Substitutions in a nanobody against an integrase DNA-binding domain

One leucine on a strand of the target met the starting nanobody in two ways, offering a side chain for packing and a backbone for hydrogen bonding. The target was an integrase DNA-binding domain-containing protein from Pseudomonadota. Every structure and binding outcome described here came from computation, and nothing was measured.

Target sequence: MPLSDIACKRAKPKDKPYRLSDGDGLYLRVQTNGSKLWQLRYLYLDKENILSFGQYPLVSLLGARGKRDEAKKLLIAGIDPAARRKQEKITAITEARGACAA

Starting nanobody: QVQLVESGGGLVQSGDSLRLSCTASGRSIRLLTLGWYRQAPGKRRELVADITHRGSTDYADSVKGRFTISRDNTKDTVYLQMNSLKPEDTAVYYCNAQDLALLKEYWGKGTQVTVSS

Here is the predicted structure of the unmutated complex.
């Protein structure tokens, strides 16, 4: 059953962290302190991985679904989403430094 | 592509035990994460327990110590052993399978569990 915005907003902390599933590997993890973290759980090369998409509500349900769908395309193409994000971060840092040096 | 069929639900009394089974067809469960969810009237569907392809388990706090999830890959079946049942456990119980390599999810049609006092 997919999440709704209301379910995300009304999720309350419990004695231990728990997760709410949106489907297709996307979860909202509710921490004991009340913070709500988007996480993608996926397999790559037979190993389970977790990729964080940021904190609700700064990252909306729609935004988190978009990030999951991008990761799904990468996985179908045989690409690790975590590795792609690391490469994109490196590229962005390099381009910013080049612009400053110029 | 994956069909999930639950069985073992029914009406029992408080304190009783019940074992749910879910059999998959269409592909092997060997690489799937399998789970049980439940939905009581007027409530959203909630995770009860899941088990990864390597056997790691997770349980809702409300069932920890009373319920045990297990899998038998040779029979393409996941089980939920439910002990010390309470009226609060009354719900439709759904089998779930997740292909985390392709980010695809499959659901069964559910089986009713009713616990009377």
């Amino acid at each position: 059953m997919p999440l709704s915005d209301i379910a995300c907003k009304r999720a309350k902390p419990k004695d231990k962290p728990y997760r709410l599933s949106d489907g297709d590997g996307l979860y909202l993890r509710v921490q004991t302190n009340g913070s709500k973290l988007w996480q993608l759980r996926y397999l790559y090369l037979d190993k389970e991985n977790i990729l964080s998409f940021g904190q609700y509500p700064l990252v909306s349900l729609l935004g988190a679904r978009g990030k999951r769908d991008e990761a799904k395309k990468l996985l179908i193409a045989g690409i690790d989403p975590a590795a792609r994000r690391k490469q994109e971060k490196i590229t962005a840092i390099t381009e910013a430094r080049g612009a400053c040096a110029a | 592509q994956v069909q999930l069929v639950e069985s073992g639900g029914g009406l029992v009394q408080s304190g009783d035990s019940l074992r749910l089974s879910c059999t998959a067809s269409g592909r092997s469960i060997r690489l799937l994460t399998l789970g049980w969810y439940r939905q009581a009237p007027g409530k959203r569907r909630e995770l009860v327990a899941d088990i990864t392809h390597r056997g790691s388990t997770d349980y809702a706090d409300s069932v920890k110590g009373r319920f045990t999830i297990s899998r038998d890959n040779t029979k393409d079946t996941v089980y939920l052993q439910m002990n010390s049942l309470k009226p609060e456990d009354t719900a439709v119980y759904y089998c779930n399978a997740q292909d985390l390599a392709l980010l695809k999810e499959y659901w069964g049609k559910g089986t009713q569990v009713t616990v009377s006092s």

Numbering runs sequentially along each chain, without an antibody scheme. In the starting model, the binder's CDR3 set L100 against that leucine, target L43, and placed Q98, L103 and E105 on the surrounding surface. From CDR2, D50 and D58 formed salt bridges with target R19. Each mutant was made from, and compared with, the best design so far, called the template.

1. E105R greatly lowered the binder's predicted affinity. In CDR3, E105 had formed backbone-mediated hydrogen bonds with target D24, despite their shared negative charge. An arginine might seem a natural partner for that aspartate, but the mutant could not be placed reliably on the target. The existing hydrogen bonds probably mattered more than the repulsion.

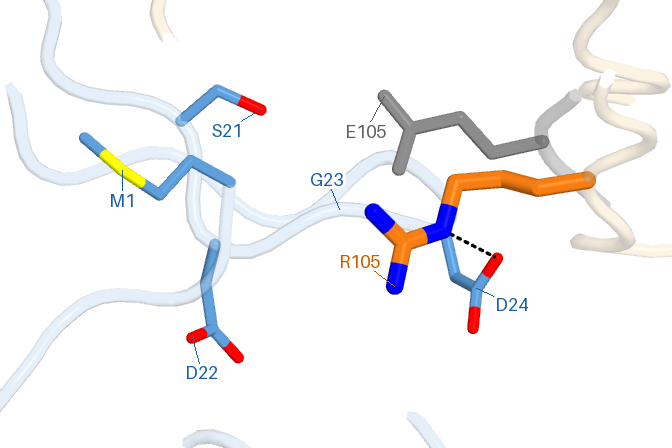
E105R near target M1, S21, D22, G23 and D24, with the old side chain in gray, the new one in orange and target residues in blue. Each close-up shows one of several predicted models, with close polar atoms joined by dashes; a bond that most other predictions lack is treated as absent in the text.

2. When D50Q was introduced, the modelled complex was about as tight as before. This CDR2 residue traded its salt bridge with target R19 for a hydrogen bond to target R41. Binder D58 also lost its bridge to R19, while binder L103 gained contact with target A71. The gains and losses apparently cancelled, and the template kept D50.

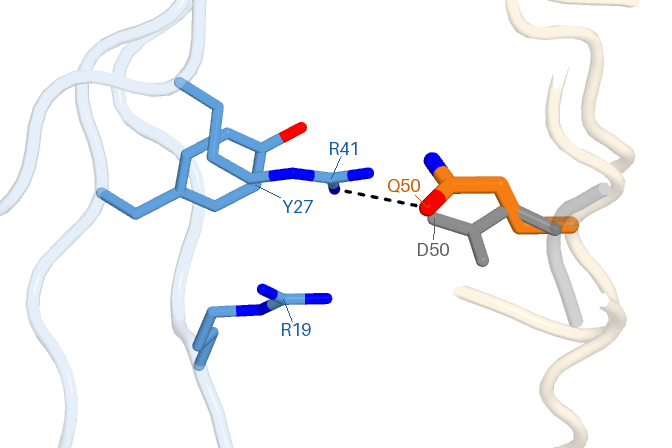
D50Q with target R19, Y27 and R41.

3. With L103F, the computed verdict for binding was severe impairment. The CDR3 leucine had nestled among target D24, L40, Y42, K72 and L75, with its backbone hydrogen-bonded to K72. Phenylalanine left no dependable binding arrangement. Both side chains are hydrophobic, so the likely problem was fitting a larger, rigid ring where a strand and a helix of the target meet.

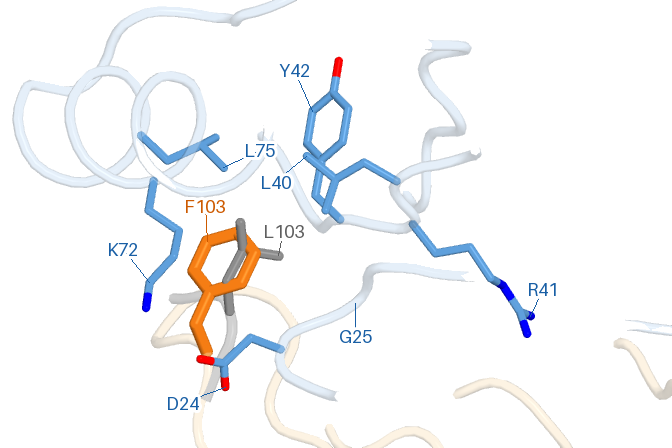
L103F among target D24, L40, Y42, K72 and L75.

4. The E105D mutant was predicted to be a better binder than the template. The shorter acid kept the hydrogen bonds with target D24 and added contact with target G23. Elsewhere, binder D50 gained a salt bridge with target R41, binder L100 also met R41, and framework R44 reached target A7, although binder L103 lost its backbone hydrogen bond to target K72. Removing one methylene may have let the surfaces settle closer together. This mutant became the template.

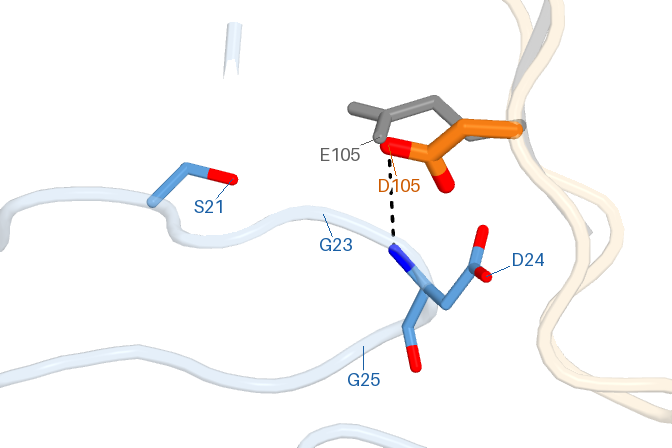
E105D beside target S21, G23, D24 and G25.

5. When Q98V was put into the binder, predicted affinity fell. Q98 in CDR3 had formed a hydrogen bond with target Y27, whereas valine only grazed target G25. A short, nonpolar side chain cannot replace an amide's hydrogen bond, which plausibly explains the loss.

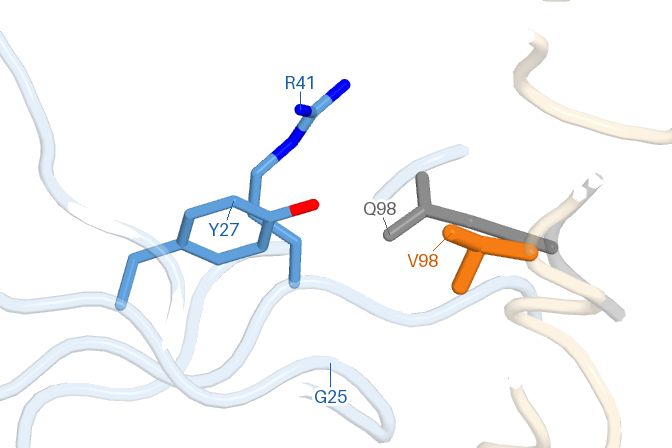
Q98V with target G25, Y27 and R41.

6. R54V raised the binder's predicted affinity. The CDR2 arginine had donated a hydrogen bond to the backbone of target D46, while valine made no lasting contact with the target. The contacts do not explain the gain, a reminder that a residue can form a hydrogen bond and still be worth replacing. R54V joined E105D in the template.

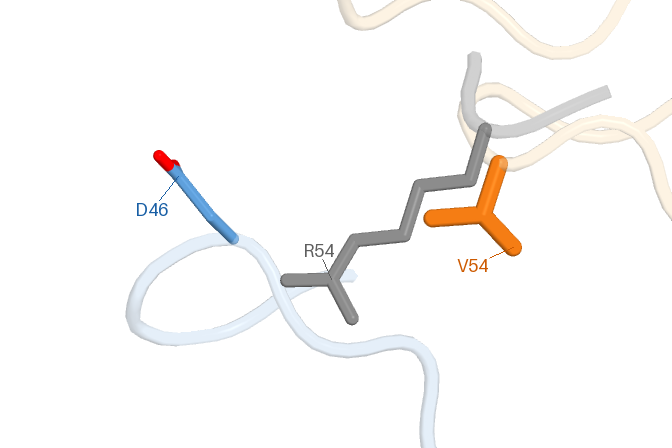
R54V near target D46.

7. Once L100H was introduced, the modelled complex was much weaker. L100 in CDR3 had rested against target R41, Y42, L43 and E48, with a backbone-to-backbone hydrogen bond to L43. Histidine preserved all of these and added a hydrogen bond to E48, so the contacts alone would suggest a gain. One possibility is that burying a polar ring cost more than the new bond repaid.

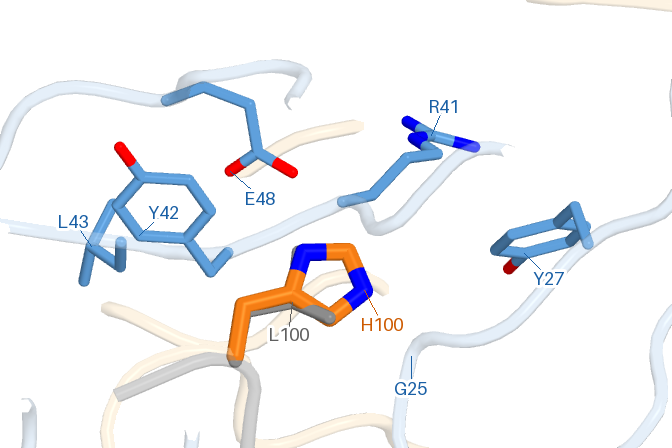
L100H against target R41, Y42, L43 and E48.

8. For L31N, the predicted verdict was impaired binding. In the template, this CDR1 leucine lay against target D46. Asparagine lost that contact and only brushed target L43, suggesting that the smaller, polar side chain could not cover the target loop as leucine had.

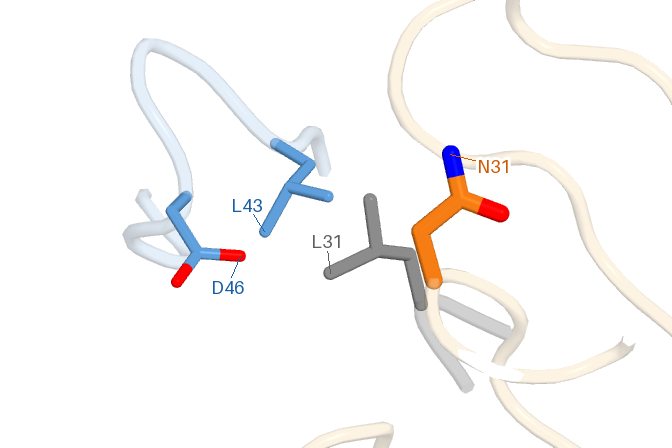
L31N with target L43 and D46.

9. The L31V mutant was computed to be a worse binder than the template. Valine kept the position hydrophobic, yet it too exchanged the contact with target D46 for a glancing one with target L43. Since a polar and a nonpolar replacement behaved alike, leucine's size and reach were probably what counted.

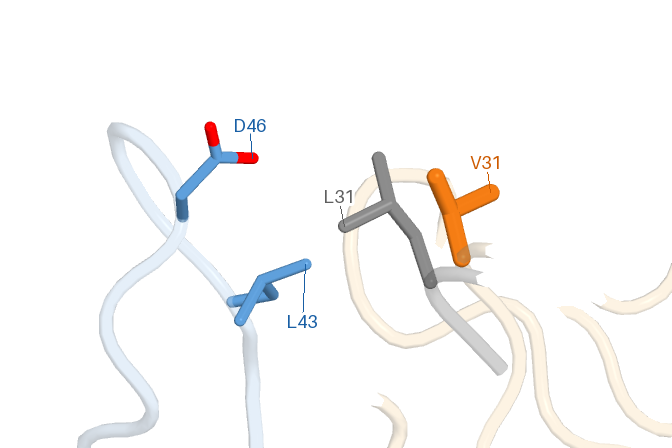
L31V beside target L43 and D46.

10. When D105H went into the binder, expected affinity fell sharply. Histidine still touched target D24 and formed hydrogen bonds with it, but lost the bond to the D24 backbone and the contact with target G23. The salt bridge from binder D50 to target R19 also disappeared. Together with E105R and E105D, this suggested that a compact carboxylate suited the backbone of this loop, even beside another acid.

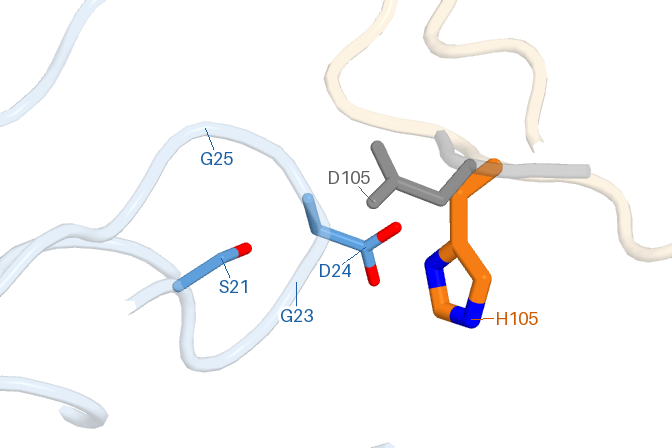
D105H near target S21, G23, D24 and G25.

11. D50E increased the binder's computed affinity. The aspartate already formed salt bridges with target R19 and R41, and glutamate kept both. With the partners unchanged, the gain may have come from geometry, as an extra methylene could let the carboxylate reach both arginines more comfortably. D50E was carried forward with R54V and E105D.

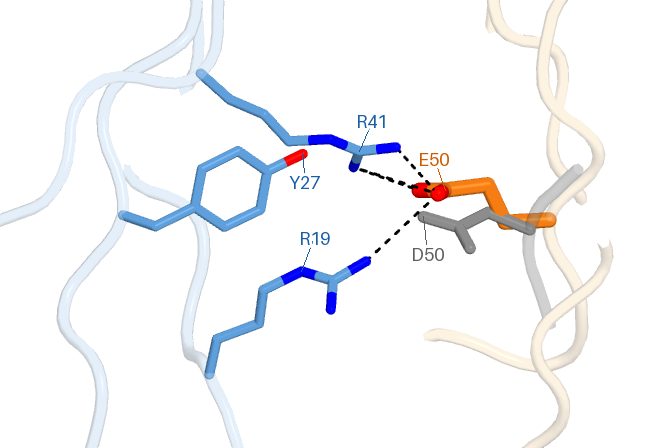
D50E with target R19, Y27 and R41.

12. When Q98D was introduced, the complex was predicted to be far weaker. Glutamine had supplied the hydrogen bond to target Y27, and with aspartate the model found no convincing placement for the binder. Like valine, aspartate may have been too short to reach the tyrosine, and a charge within the interface could have added a further penalty.

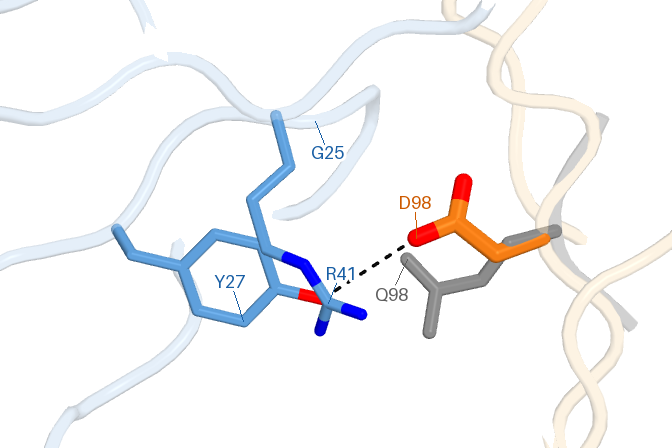
Q98D beside target G25, Y27 and R41.

13. With A101L, the modelled effect on binding was impairment. The small CDR3 alanine had sat against target L43. Leucine made only faint contact with target L43 and L75, and binder L31 came away from target D46. The added bulk seemed to disturb the local fit without filling any useful space.

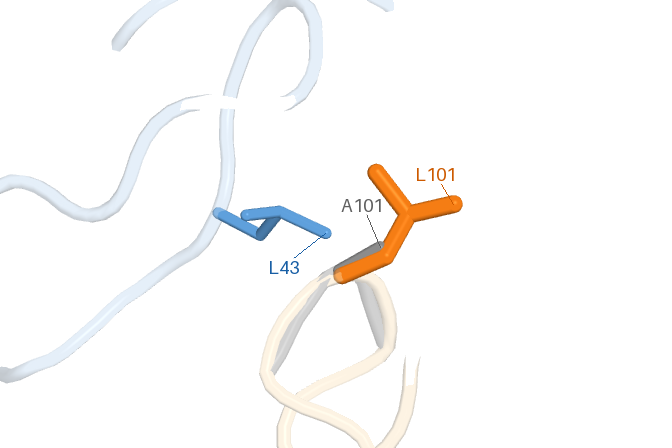
A101L next to target L43.

14. The L102Q mutant was predicted to bind about as well as the template. This CDR3 leucine had only skimmed target K72 and I76, and glutamine kept a light touch on K72. With so little contact at stake, the change in polarity apparently mattered little. The template retained L102.

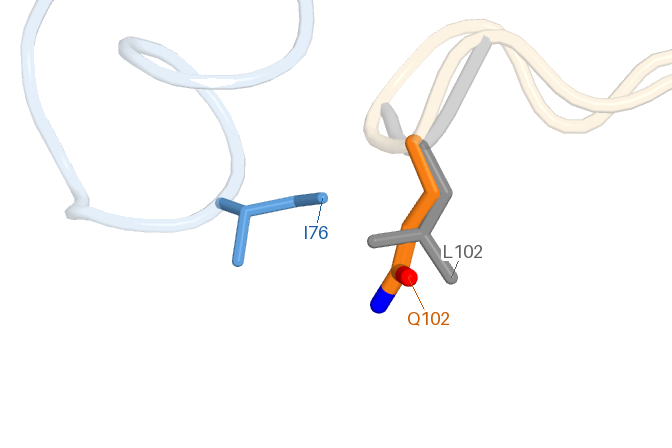
L102Q near target I76.

15. When R30S was put into the binder, predicted affinity held roughly steady. The CDR1 arginine had made marginal contact with target D46, and serine had no consistent partner. Binder L31 also lost its contact with D46, so that loss did not always carry a penalty and may not fully explain the results at position 31. The substitution was not kept.

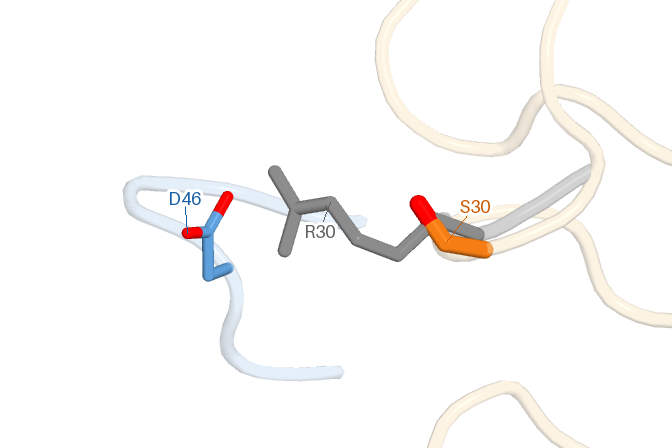
R30S with target D46.

16. A101V lowered the binder's expected affinity. Valine still lay against target L43, and binder H53 gained contact there too, but binder L100 parted from target E48 and binder L31 from target D46. As with A101L, a side chain larger than alanine appeared to unsettle nearby contacts.

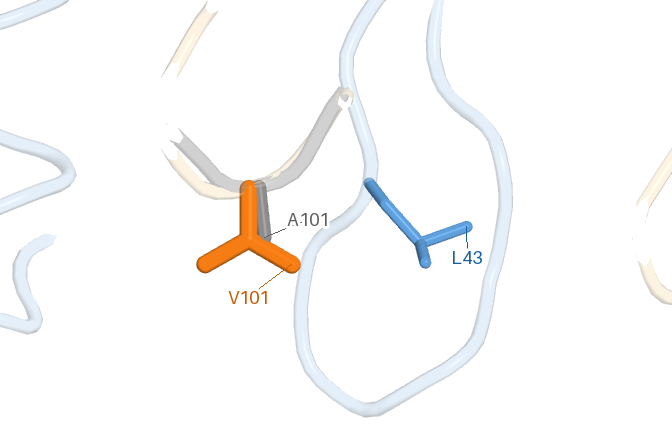
A101V beside target L43.

17. Once E50Y was introduced, the modelled complex was much weaker. The salt bridges with target R19 and R41 gave way to a hydrogen bond with R19 and simple contact with R41. The binder shifted on the target, and its L103 lost contact with target R68. Neutral glutamine had been tolerated here in an earlier template, so the ring's bulk probably contributed along with the missing charge.

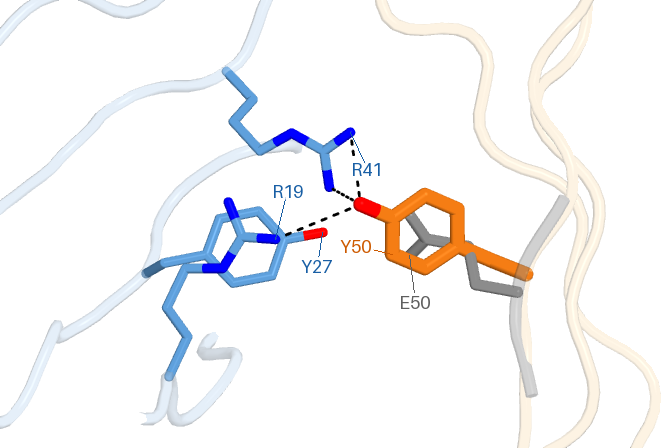
E50Y with target R19, Y27 and R41.

The best design overall carried D50E, R54V and E105D. It was predicted to bind far better than the starting nanobody, and its interface was modelled with confidence.

Final nanobody: QVQLVESGGGLVQSGDSLRLSCTASGRSIRLLTLGWYRQAPGKRRELVAEITHVGSTDYADSVKGRFTISRDNTKDTVYLQMNSLKPEDTAVYYCNAQDLALLKDYWGKGTQVTVSS

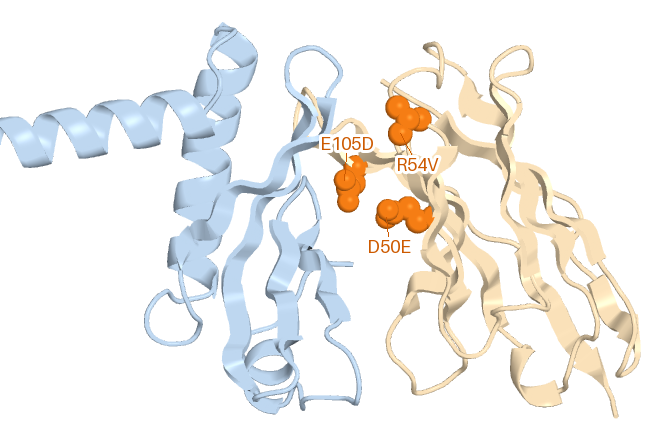
The whole final complex, with the target in pale blue, the binder in pale orange and the side chains that differ from the start as orange spheres.

Against this target, the predictions favored a closely fitted CDR3. That meant leucine at binder position 100, lying along target R41, Y42 and L43 with a backbone hydrogen bond to L43, and leucine at 103, among target L40, Y42, R68, K72 and L75. They also favored a small alanine at 101, glutamine at 98 to reach target Y27, and a short aspartate at 105 against target G23 and D24. Outside CDR3, they preferred the longer acid, glutamate, at 50 to bridge target R19 and R41, leucine at 31 beside target D46, and valine over arginine at 54, for reasons the contacts left open. Binder positions 30 and 102 each tolerated the one substitution tried.

The changes to avoid, by the same predictions, were rings at binder positions 50, 100 and 103, extra bulk at 101, smaller side chains at 31 and 98, and arginine or histidine at 105, however inviting the neighbouring target aspartate might look.